Researcher: The target is a DUF2480 family protein from Bacteroidota.

Target sequence: MFINKVENTGILALDLIDFKSNLAIQSFDIKTLLYREAIVKEKEFREALTAVDWSAFRNQAVAINCSVDAIIPPWVYMTLAEKLHPVAAYYDFKTVEALEIDLWIQALQAMDLSHFQQQKVVIRARPNIPASLYMLATERLIPIVQTLMYGEVGMAKVIFKKGKV

Starting nanobody, numbered sequentially along the chain: QVQLQESGGGLVQAGGSLRLSCAASGTPFYIIFAGWYRQAPGKEREFVATIINRDTKGYADSVKGRFTISRDNAKNTVYLQMNSLKPEDTAVYYCAVKVISGRRGSGTKQYWGQGTQVTVSS

Co-folded model of the target and the binder:
């Protein structure tokens, strides 16, 4: 809408929504591996593991959680990691929402920002961008930019200006 | 390990079209960024196109309006549609990707294809 105006003013835009992952996130509930959905019993747990179609997670993100208040011994998490490592693209013991943020952070961390060197940059205001993404973008940009701003064309708030030190 | 295989290069007359493909395979991964680069004889490798998501794309000025990058996440394949080809587009074209694999602390890795020759005759 106003991208050319921002560029025509010598201001470059960074839109954090662009780093949101397209990767489908599967939820995996440890409850499904528990004896009576409550207790880790090793024999029953290992039998339940063999019934899981691990290939269904091929190249997907897997958010591992436990929806029941059970004591989960640490070796269970190690066993799940051993099963997921050869098939899943990404996995952790987290909510789906937290795993989405992890993927978003990974994408922003991996971006080459060298074209912002010595430039005036505005981070665009967007609803529902995790706070940590704004903080990460700031961390990565302030060492290299002339000016860092937040907001919209014509209404930008200055966050950082390179000083005369 | 992730391996990239480019295809779709060849000889084409000026004004013609080619579609390059870059198929990624190997250990499980998610492509964060993909791009195309090219190197003409005696020149440095130069940026052609990049894609962050299916909707977010960037192009070198020399190809803007003629080339289109796209990706198919189900096939882990990246494409470059090249239209209105000119003799100055003659180069070896390289696919590159950055991927994540594993967990947050594993970081990202970058992989390059072997290259595919595009020759545009006048």
């Amino acid at each position: 809408m106003f991208i050319n105006k921002v560029e025509n003013t010598g201001i470059l835009a960074l839109d954090l929504i662009d780093f949101k992952s397209n990767l489908a996130i599967q939820s995996f509930d440890i409850k499904t591996l528990l004896y009576r959905e409550a207790i880790v019993k090793e024999k029953e747990f290992r039998e339940a593991l063999t019934a899981v179609d691990w290939s269904a997670f091929r190249n997907q993100a897997v958010a591992i959680n436990c929806s029941v208040d059970a004591i989960i011994p640490p070796w269970v998490y190690m066993t799940l990691a051993e099963k997921l490592h050869p098939v899943a693209a990404y996995y952790d013991f987290k909510t789906v929402e937290a795993l989405e943020i992890d993927l978003w952070i990974q994408a922003l961390q991996a971006m080459d920002l060298s074209h912002f060197q010595q430039q005036k940059v505005v981070i665009r205001a967007r609803p529902n961008i995790p706070a940590s993404l704004y903080m990460l973008a700031t961390e990565r940009l302030i060492p290299i930019v002339q000016t860092l701003m937040y907001g919209e064309v014509g209404m930008a708030k200055v966050i950082f200006k390179k000083g005369k030190v | 390990q992730v391996q990239l295989q480019e295809s779709g290069g060849g000889l084409v007359q000026a004004g013609g079209s080619l579609r390059l493909s870059c198929a990624a395979s190997g250990t499980p991964f998610y492509i964060i960024f993909a791009g195309w680069y090219r190197q003409a004889p005696g020149k440095e490798r130069e940026f052609v196109a990049t894609i962050i998501n299916r909707d977010t794309k960037g192009y070198a000025d020399s190809v803007k309006g003629r080339f289109t990058i796209s990706r198919d996440n189900a096939k882990n394949t990246v494409y470059l549609q090249m239209n209105s080809l000119k003799p100055e587009d003659t180069a070896v074209y390289y696919c590159a990707v950055k991927v994540i694999s594993g967990r947050r602390g594993s970081g990202t890795k970058q992989y390059w294809g072997q290259g595919t020759q595009v020759t545009v005759s006048s």

Modeller: Every structure and binding outcome here is a computational prediction, with nothing measured.

Researcher: How do I32Y in CDR1, plus K98R and G102S in CDR3, compare with the starting design, our first reference?

Modeller: They probably underperform it badly. Originally, binder Ile32 rests on target Ala107, Lys98 hydrogen-bonds to the backbone of target Ala110, and Gly102 pairs with the backbone of target Ala89 and Tyr91. Larger side chains may crowd these spots, but no reliable pose emerges.

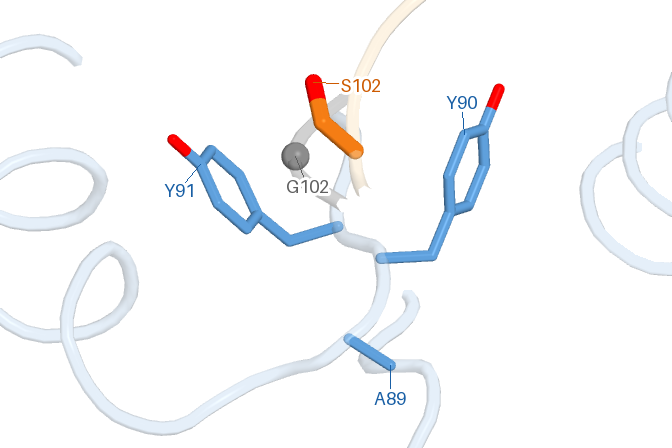
G102S by target Ala89, Tyr90 and Tyr91, with the old side chain gray, the new orange and the target blue. Throughout, dashed lines are the polar contacts of just the one model drawn; the text counts only contacts that most of the models share.

Researcher: What is the binding consequence of F33I, T56E, I100F and G107S?

Modeller: Sharply reduced predicted binding, again without a trustworthy pose. In the reference, binder Phe33 covers target Phe19, Ala107, Ala110 and Met111. Binder Thr56 hydrogen-bonds to target Asp18, which might repel a glutamate, though no swap is isolated.

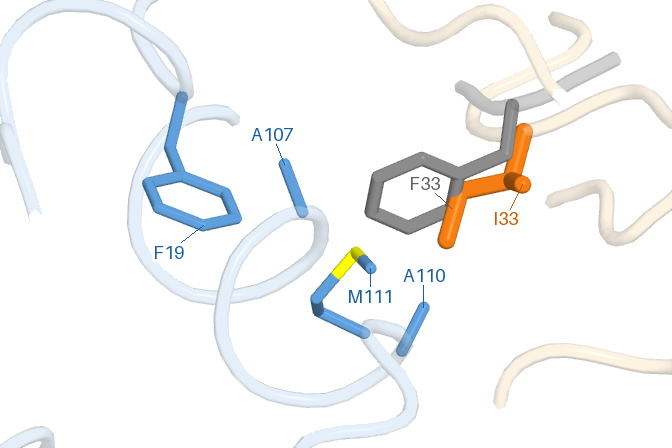
F33I by target Phe19, Ala107, Ala110 and Met111.

Researcher: Would I32F, N53Y, R104F and T108G hold the target more firmly?

Modeller: No, far less firmly, by prediction. Binder Tyr53 spreads over target Phe19 through Ser21, but binder Phe33 loses target Phe19 and Ala107. Replacing binder Arg104 also removes a salt bridge to target Asp102, with no lasting contact in return.

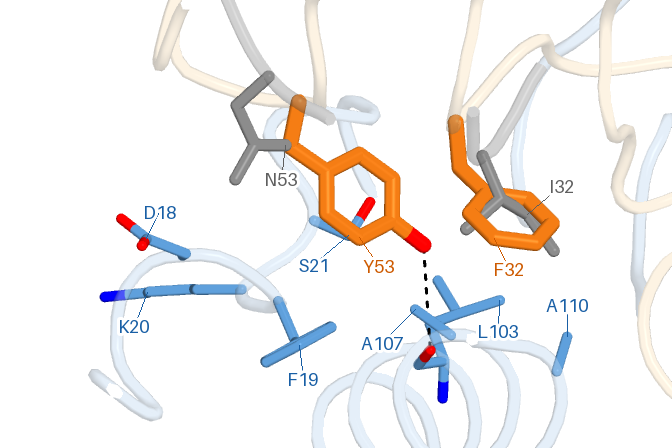
N53Y and I32F by target Asp18 through Ser21 and Ala107.

Researcher: Any benefit from R54S in CDR2 and T108P in CDR3?

Modeller: No predicted benefit or harm, so the reference stays. Binder residue 54 only grazes target Asn22 either way. Binder Pro108 keeps target Ala110 and adds Gln106, perhaps offsetting the loss of binder Arg104's salt bridge.

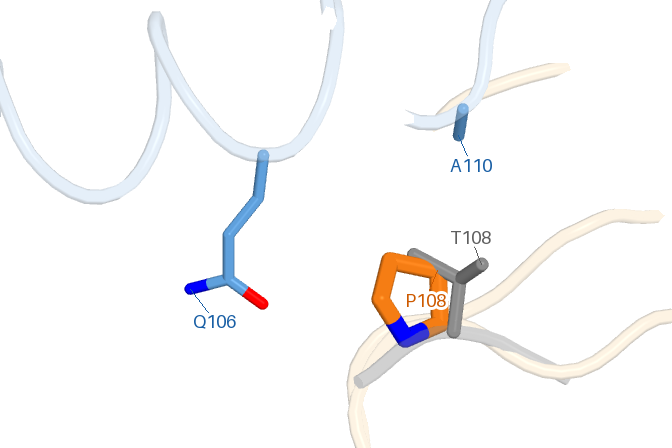
T108P by target Gln106 and Ala110.

Researcher: Your verdict on G26L, T56I and S101F?

Modeller: A major predicted hindrance, leaving no dependable pose. Binder Gly26 and Ser101 hardly meet the target beforehand. Isoleucine cannot reproduce binder Thr56's hydrogen bond to target Asp18, which may contribute.

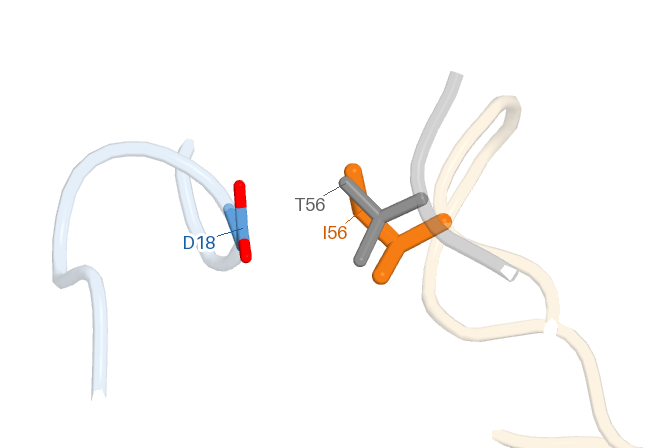
T56I by target Asp18.

Researcher: How do Y30H, R54S, G58F and I100V compare?

Modeller: They probably outperform the reference, and all four carry forward. Binder Phe58 reaches target Phe2, an aromatic contact glycine cannot offer, and binder Ser54 now hydrogen-bonds to target Asp18's backbone. The binder's smaller His30 keeps target Ser21 and Leu23, while its Val100 keeps target Tyr90 and Gln106. Credit cannot be divided.

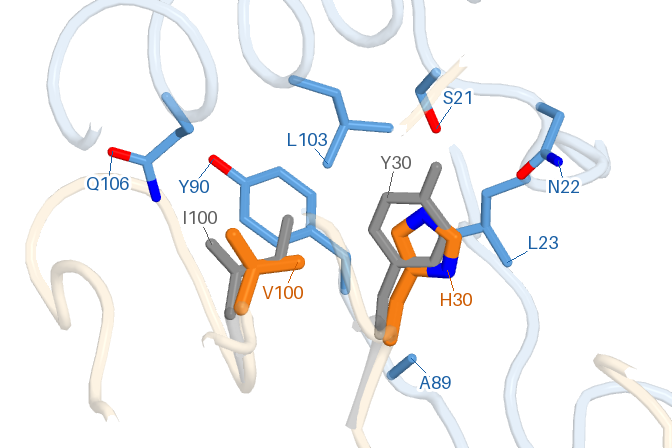
Y30H and I100V by target Ser21, Leu23, Tyr90 and Gln106.

Researcher: What follows from H30F, N53D, F58Y and G105L?

Modeller: Greatly reduced predicted binding. Binder Phe30 lacks the polar atoms to hydrogen-bond with target Ser21, although binder Asp53 takes up that role. Binder Leu105 finds no partner, and CDR3 loses backbone bonds to target Tyr90 and Tyr91, possibly because the loop needs glycine's flexibility.

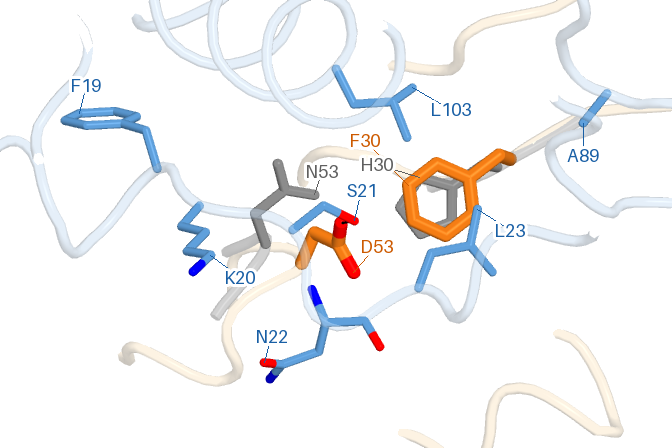
N53D and H30F by target Phe19 through Leu23.

Researcher: Would F29D, I52P, V100A and G102K tighten the grip?

Modeller: No, the modelled grip is much weaker, and the pose shifts. Binder Lys102 makes new bonds, but CDR1 loses its hold on target Asn59 and Pro86 through Ala88. Binder Ala100 appears too short to cover target Tyr90, and binder Pro52 scarcely reaches target Asp18.

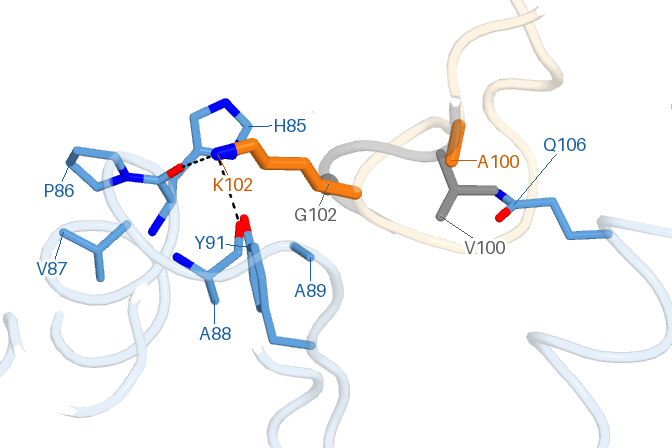
G102K and V100A by target His85, Ala89, Tyr91 and Gln106.

Researcher: Any gain from F33N, F58Y and R103W?

Modeller: None, they are a large predicted liability. Binder Asn33 trades broad hydrophobic packing for one hydrogen bond to target Ala110's backbone. Binder Tyr58 moves from target Phe2 to Ile3 and Met111. Binder Trp103 hydrogen-bonds to target Asp92 but lacks the charge for the former salt bridge.

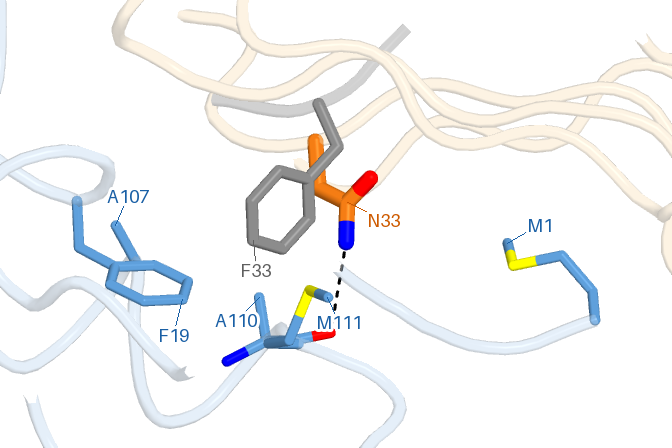
F33N by target Phe19, Ala107, Ala110 and Met111.

Researcher: Are P28Q and K98Y a help or a hindrance?

Modeller: A severe hindrance in the prediction. Binder Gln28 gains a bond to target Pro86's backbone but leaves Ala88, while binder Tyr98 rests on target Ala110 without lysine's hydrogen bond. The pose moves, loosening contacts with target Phe19 and Ser21, so added bulk may fit poorly here.

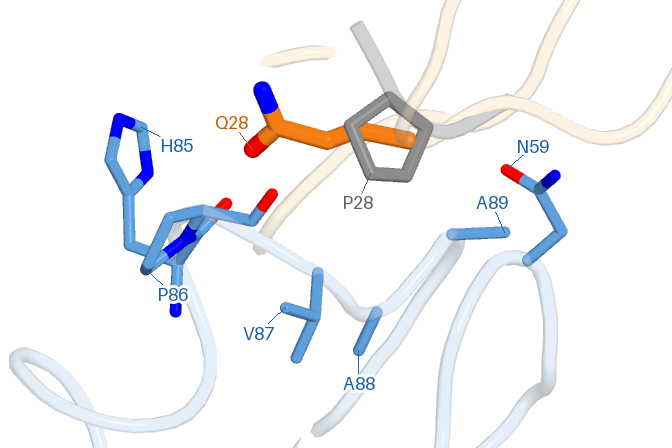
P28Q by target Pro86, Val87 and Ala88.

Researcher: How do N53D and T108P measure up?

Modeller: They probably match the reference, which stays. Binder Asp53 gives up target Phe19 and Lys20 and hydrogen-bonds to Ser21, as binder His30 loses that bond. Binder Pro108 again adds target Gln106. It looks like an even exchange.

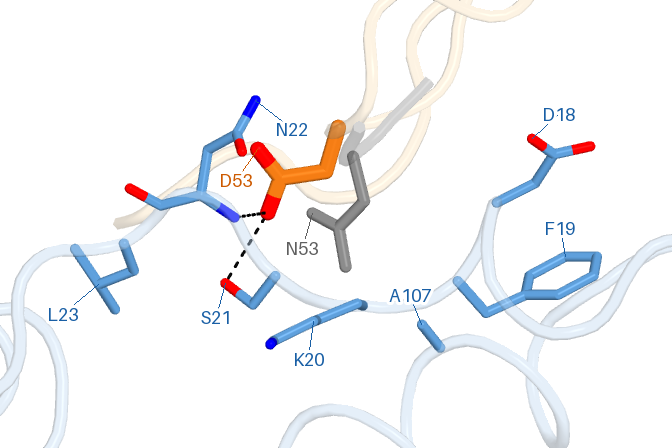
N53D by target Phe19 through Asn22.

Researcher: And the effect of P28A, F33V and N53D?

Modeller: Enhanced predicted binding, making this the reference. Binder Ala28 has a backbone NH, which proline lacks, and gains a backbone bond to target Asn59. Binder Val33 touches only target Ala110, while binder Ile52 picks up target Phe19, so the large ring seems dispensable. Binder Asp53 again bonds to target Ser21. No swap is isolated.

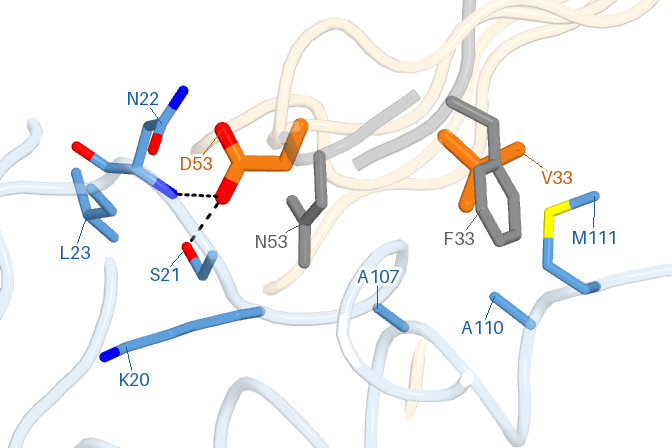
N53D and F33V by target Ser21, Asn22, Ala110 and Met111.

Researcher: Would D53N, S54G and R104Y bind more firmly?

Modeller: No, far less firmly in the model. Binder Asn53 finds several backbone partners, but Gly54 loses serine's bonds to target Asp18 and Asn22. Binder Tyr104 makes broad contact yet forfeits the salt bridge to target Asp102. Either loss could matter.

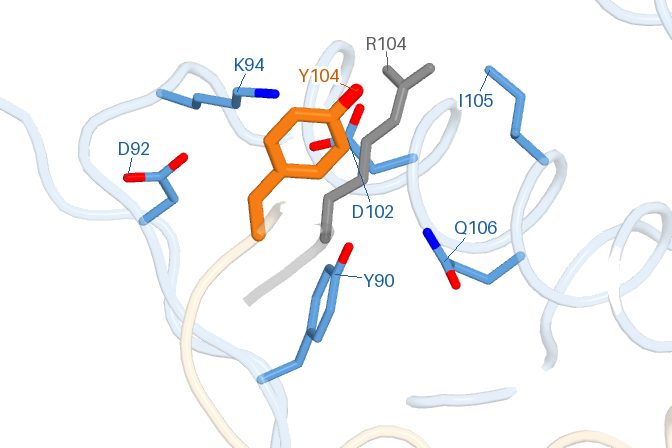
R104Y by target Tyr90, Asp92, Lys94 and Asp102.

Researcher: Any advantage in I32L and K98A?

Modeller: None predicted, and no harm, so the reference stands. Binder Leu32 keeps target Gln106 but leaves Ala107. Binder Ala98 drops the hydrogen bond to target Ala110, suggesting that bond is not essential.

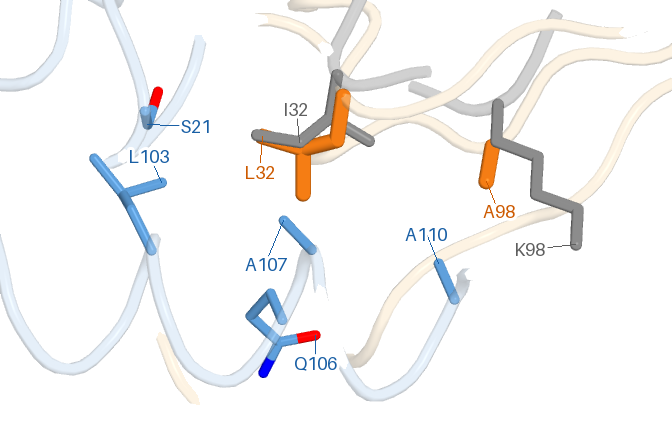
I32L and K98A by target Gln106, Ala107 and Ala110.

Researcher: Your call on I32L, I52L and T108P?

Modeller: Neither help nor hindrance is predicted, so none is kept. The binder's leucines preserve size and hydrophobicity: Leu32 stays on target Gln106 and Ala107, while Leu52 keeps target Phe19 and exchanges Met111 for Asp18. Binder Pro108 adds target Ala110.

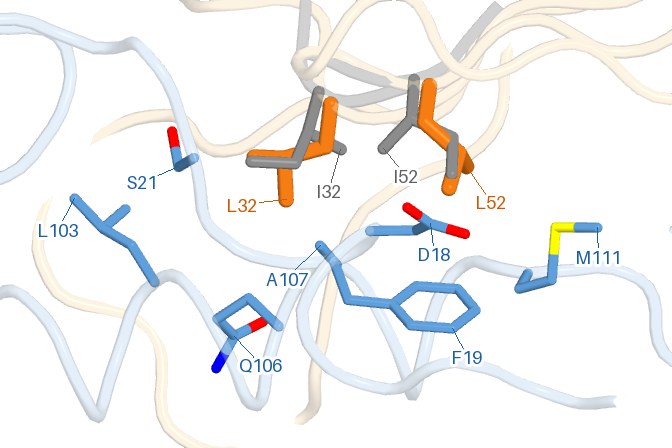
I32L and I52L by target Phe19, Gln106, Ala107 and Met111.

Researcher: How do D55G and T108P fare against the reference?

Modeller: They probably outperform it, and both carry forward. Binder Pro108 adds target Ala110, and binder Ser101 pairs with target Ala89's backbone. Both contacts also appear in the previous variant, so they don't explain the gain. Binder residue 55 only brushes target Asn22 either way, but glycine might ease the CDR2 turn.

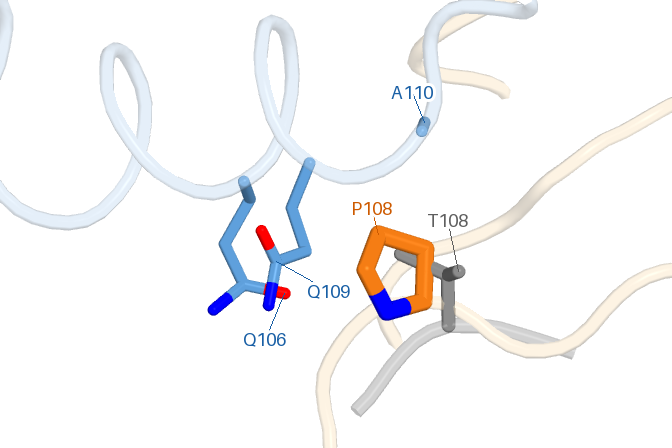
T108P by target Gln106, Gln109 and Ala110.

Researcher: What do F29L and T56I do?

Modeller: They reduce predicted binding. Binder Leu29 preserves the backbone bond to target Asn59. Binder Ile56 still touches target Asp18 but has no hydroxyl to bond with it, a plausible cause, though F29L may contribute.

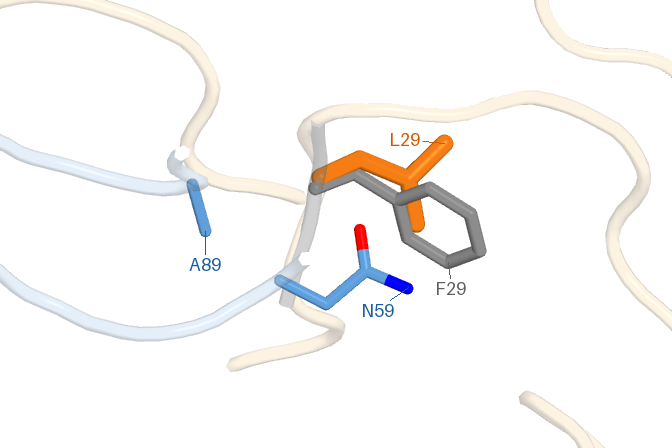
F29L by target Asn59 and Ala89.

Researcher: Would I32F, S54T, R103P and P108Y strengthen the hold?

Modeller: No, the predicted hold is weaker. Binder Phe32 touches more of the target, but Pro103 loses the salt bridge to target Asp92. Binder Thr54 drops target Asn22, and binder Tyr108 exchanges target Gln106 for Gln109. CDR1 also leaves target Pro86.

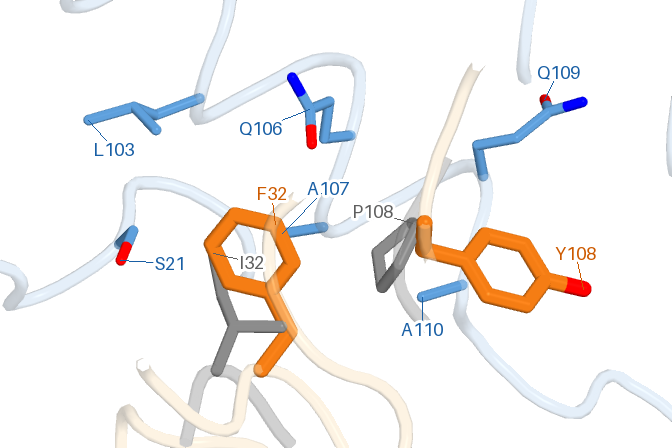
I32F and P108Y by target Leu103, Gln106, Ala107, Gln109 and Ala110.

Researcher: Which design is best overall?

Modeller: The one combining P28A, Y30H, F33V, N53D, R54S, D55G, G58F, I100V and T108P. It is predicted to bind far better than the start, with a confidently modelled interface.

Final sequence: QVQLQESGGGLVQAGGSLRLSCAASGTAFHIIVAGWYRQAPGKEREFVATIIDSGTKFYADSVKGRFTISRDNAKNTVYLQMNSLKPEDTAVYYCAVKVVSGRRGSGPKQYWGQGTQVTVSS

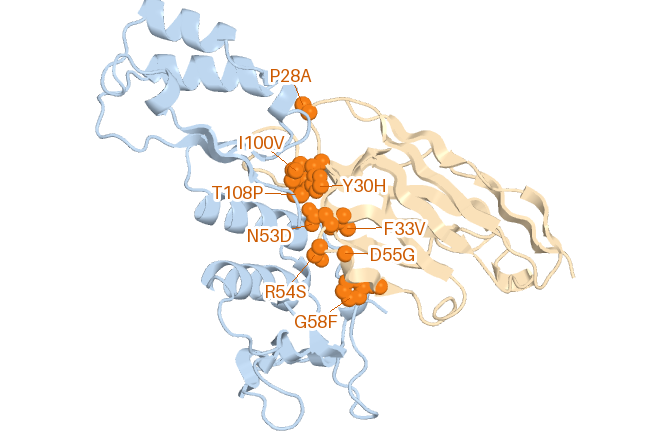
The final complex, with the target pale blue, the binder pale orange and changed side chains as orange spheres.

Researcher: What does this target want from a binder?

Modeller: The predictions favor compact binder side chains, Ala28, Val33, Val100 and Pro108, against target Pro86, Val87, Tyr90, Gln106 and Ala110. They favor aliphatic residues at binder positions 32 and 52, facing target Ala107 and Phe19, and binder Phe58 on target Phe2, Ile3 and Met111.

The binder's small polar Asp53, Ser54 and Thr56 suit target Asp18, Ser21 and Asn22. Binder Ser101 and Gly102 pair with target Ala89's backbone, and binder Arg103 complements target Asp92.

Although the swaps come in groups, the predictions argue against aromatics at binder positions 32 and 104, side chains at 102, and losing the hydroxyl at 56 or the positive charge at 103.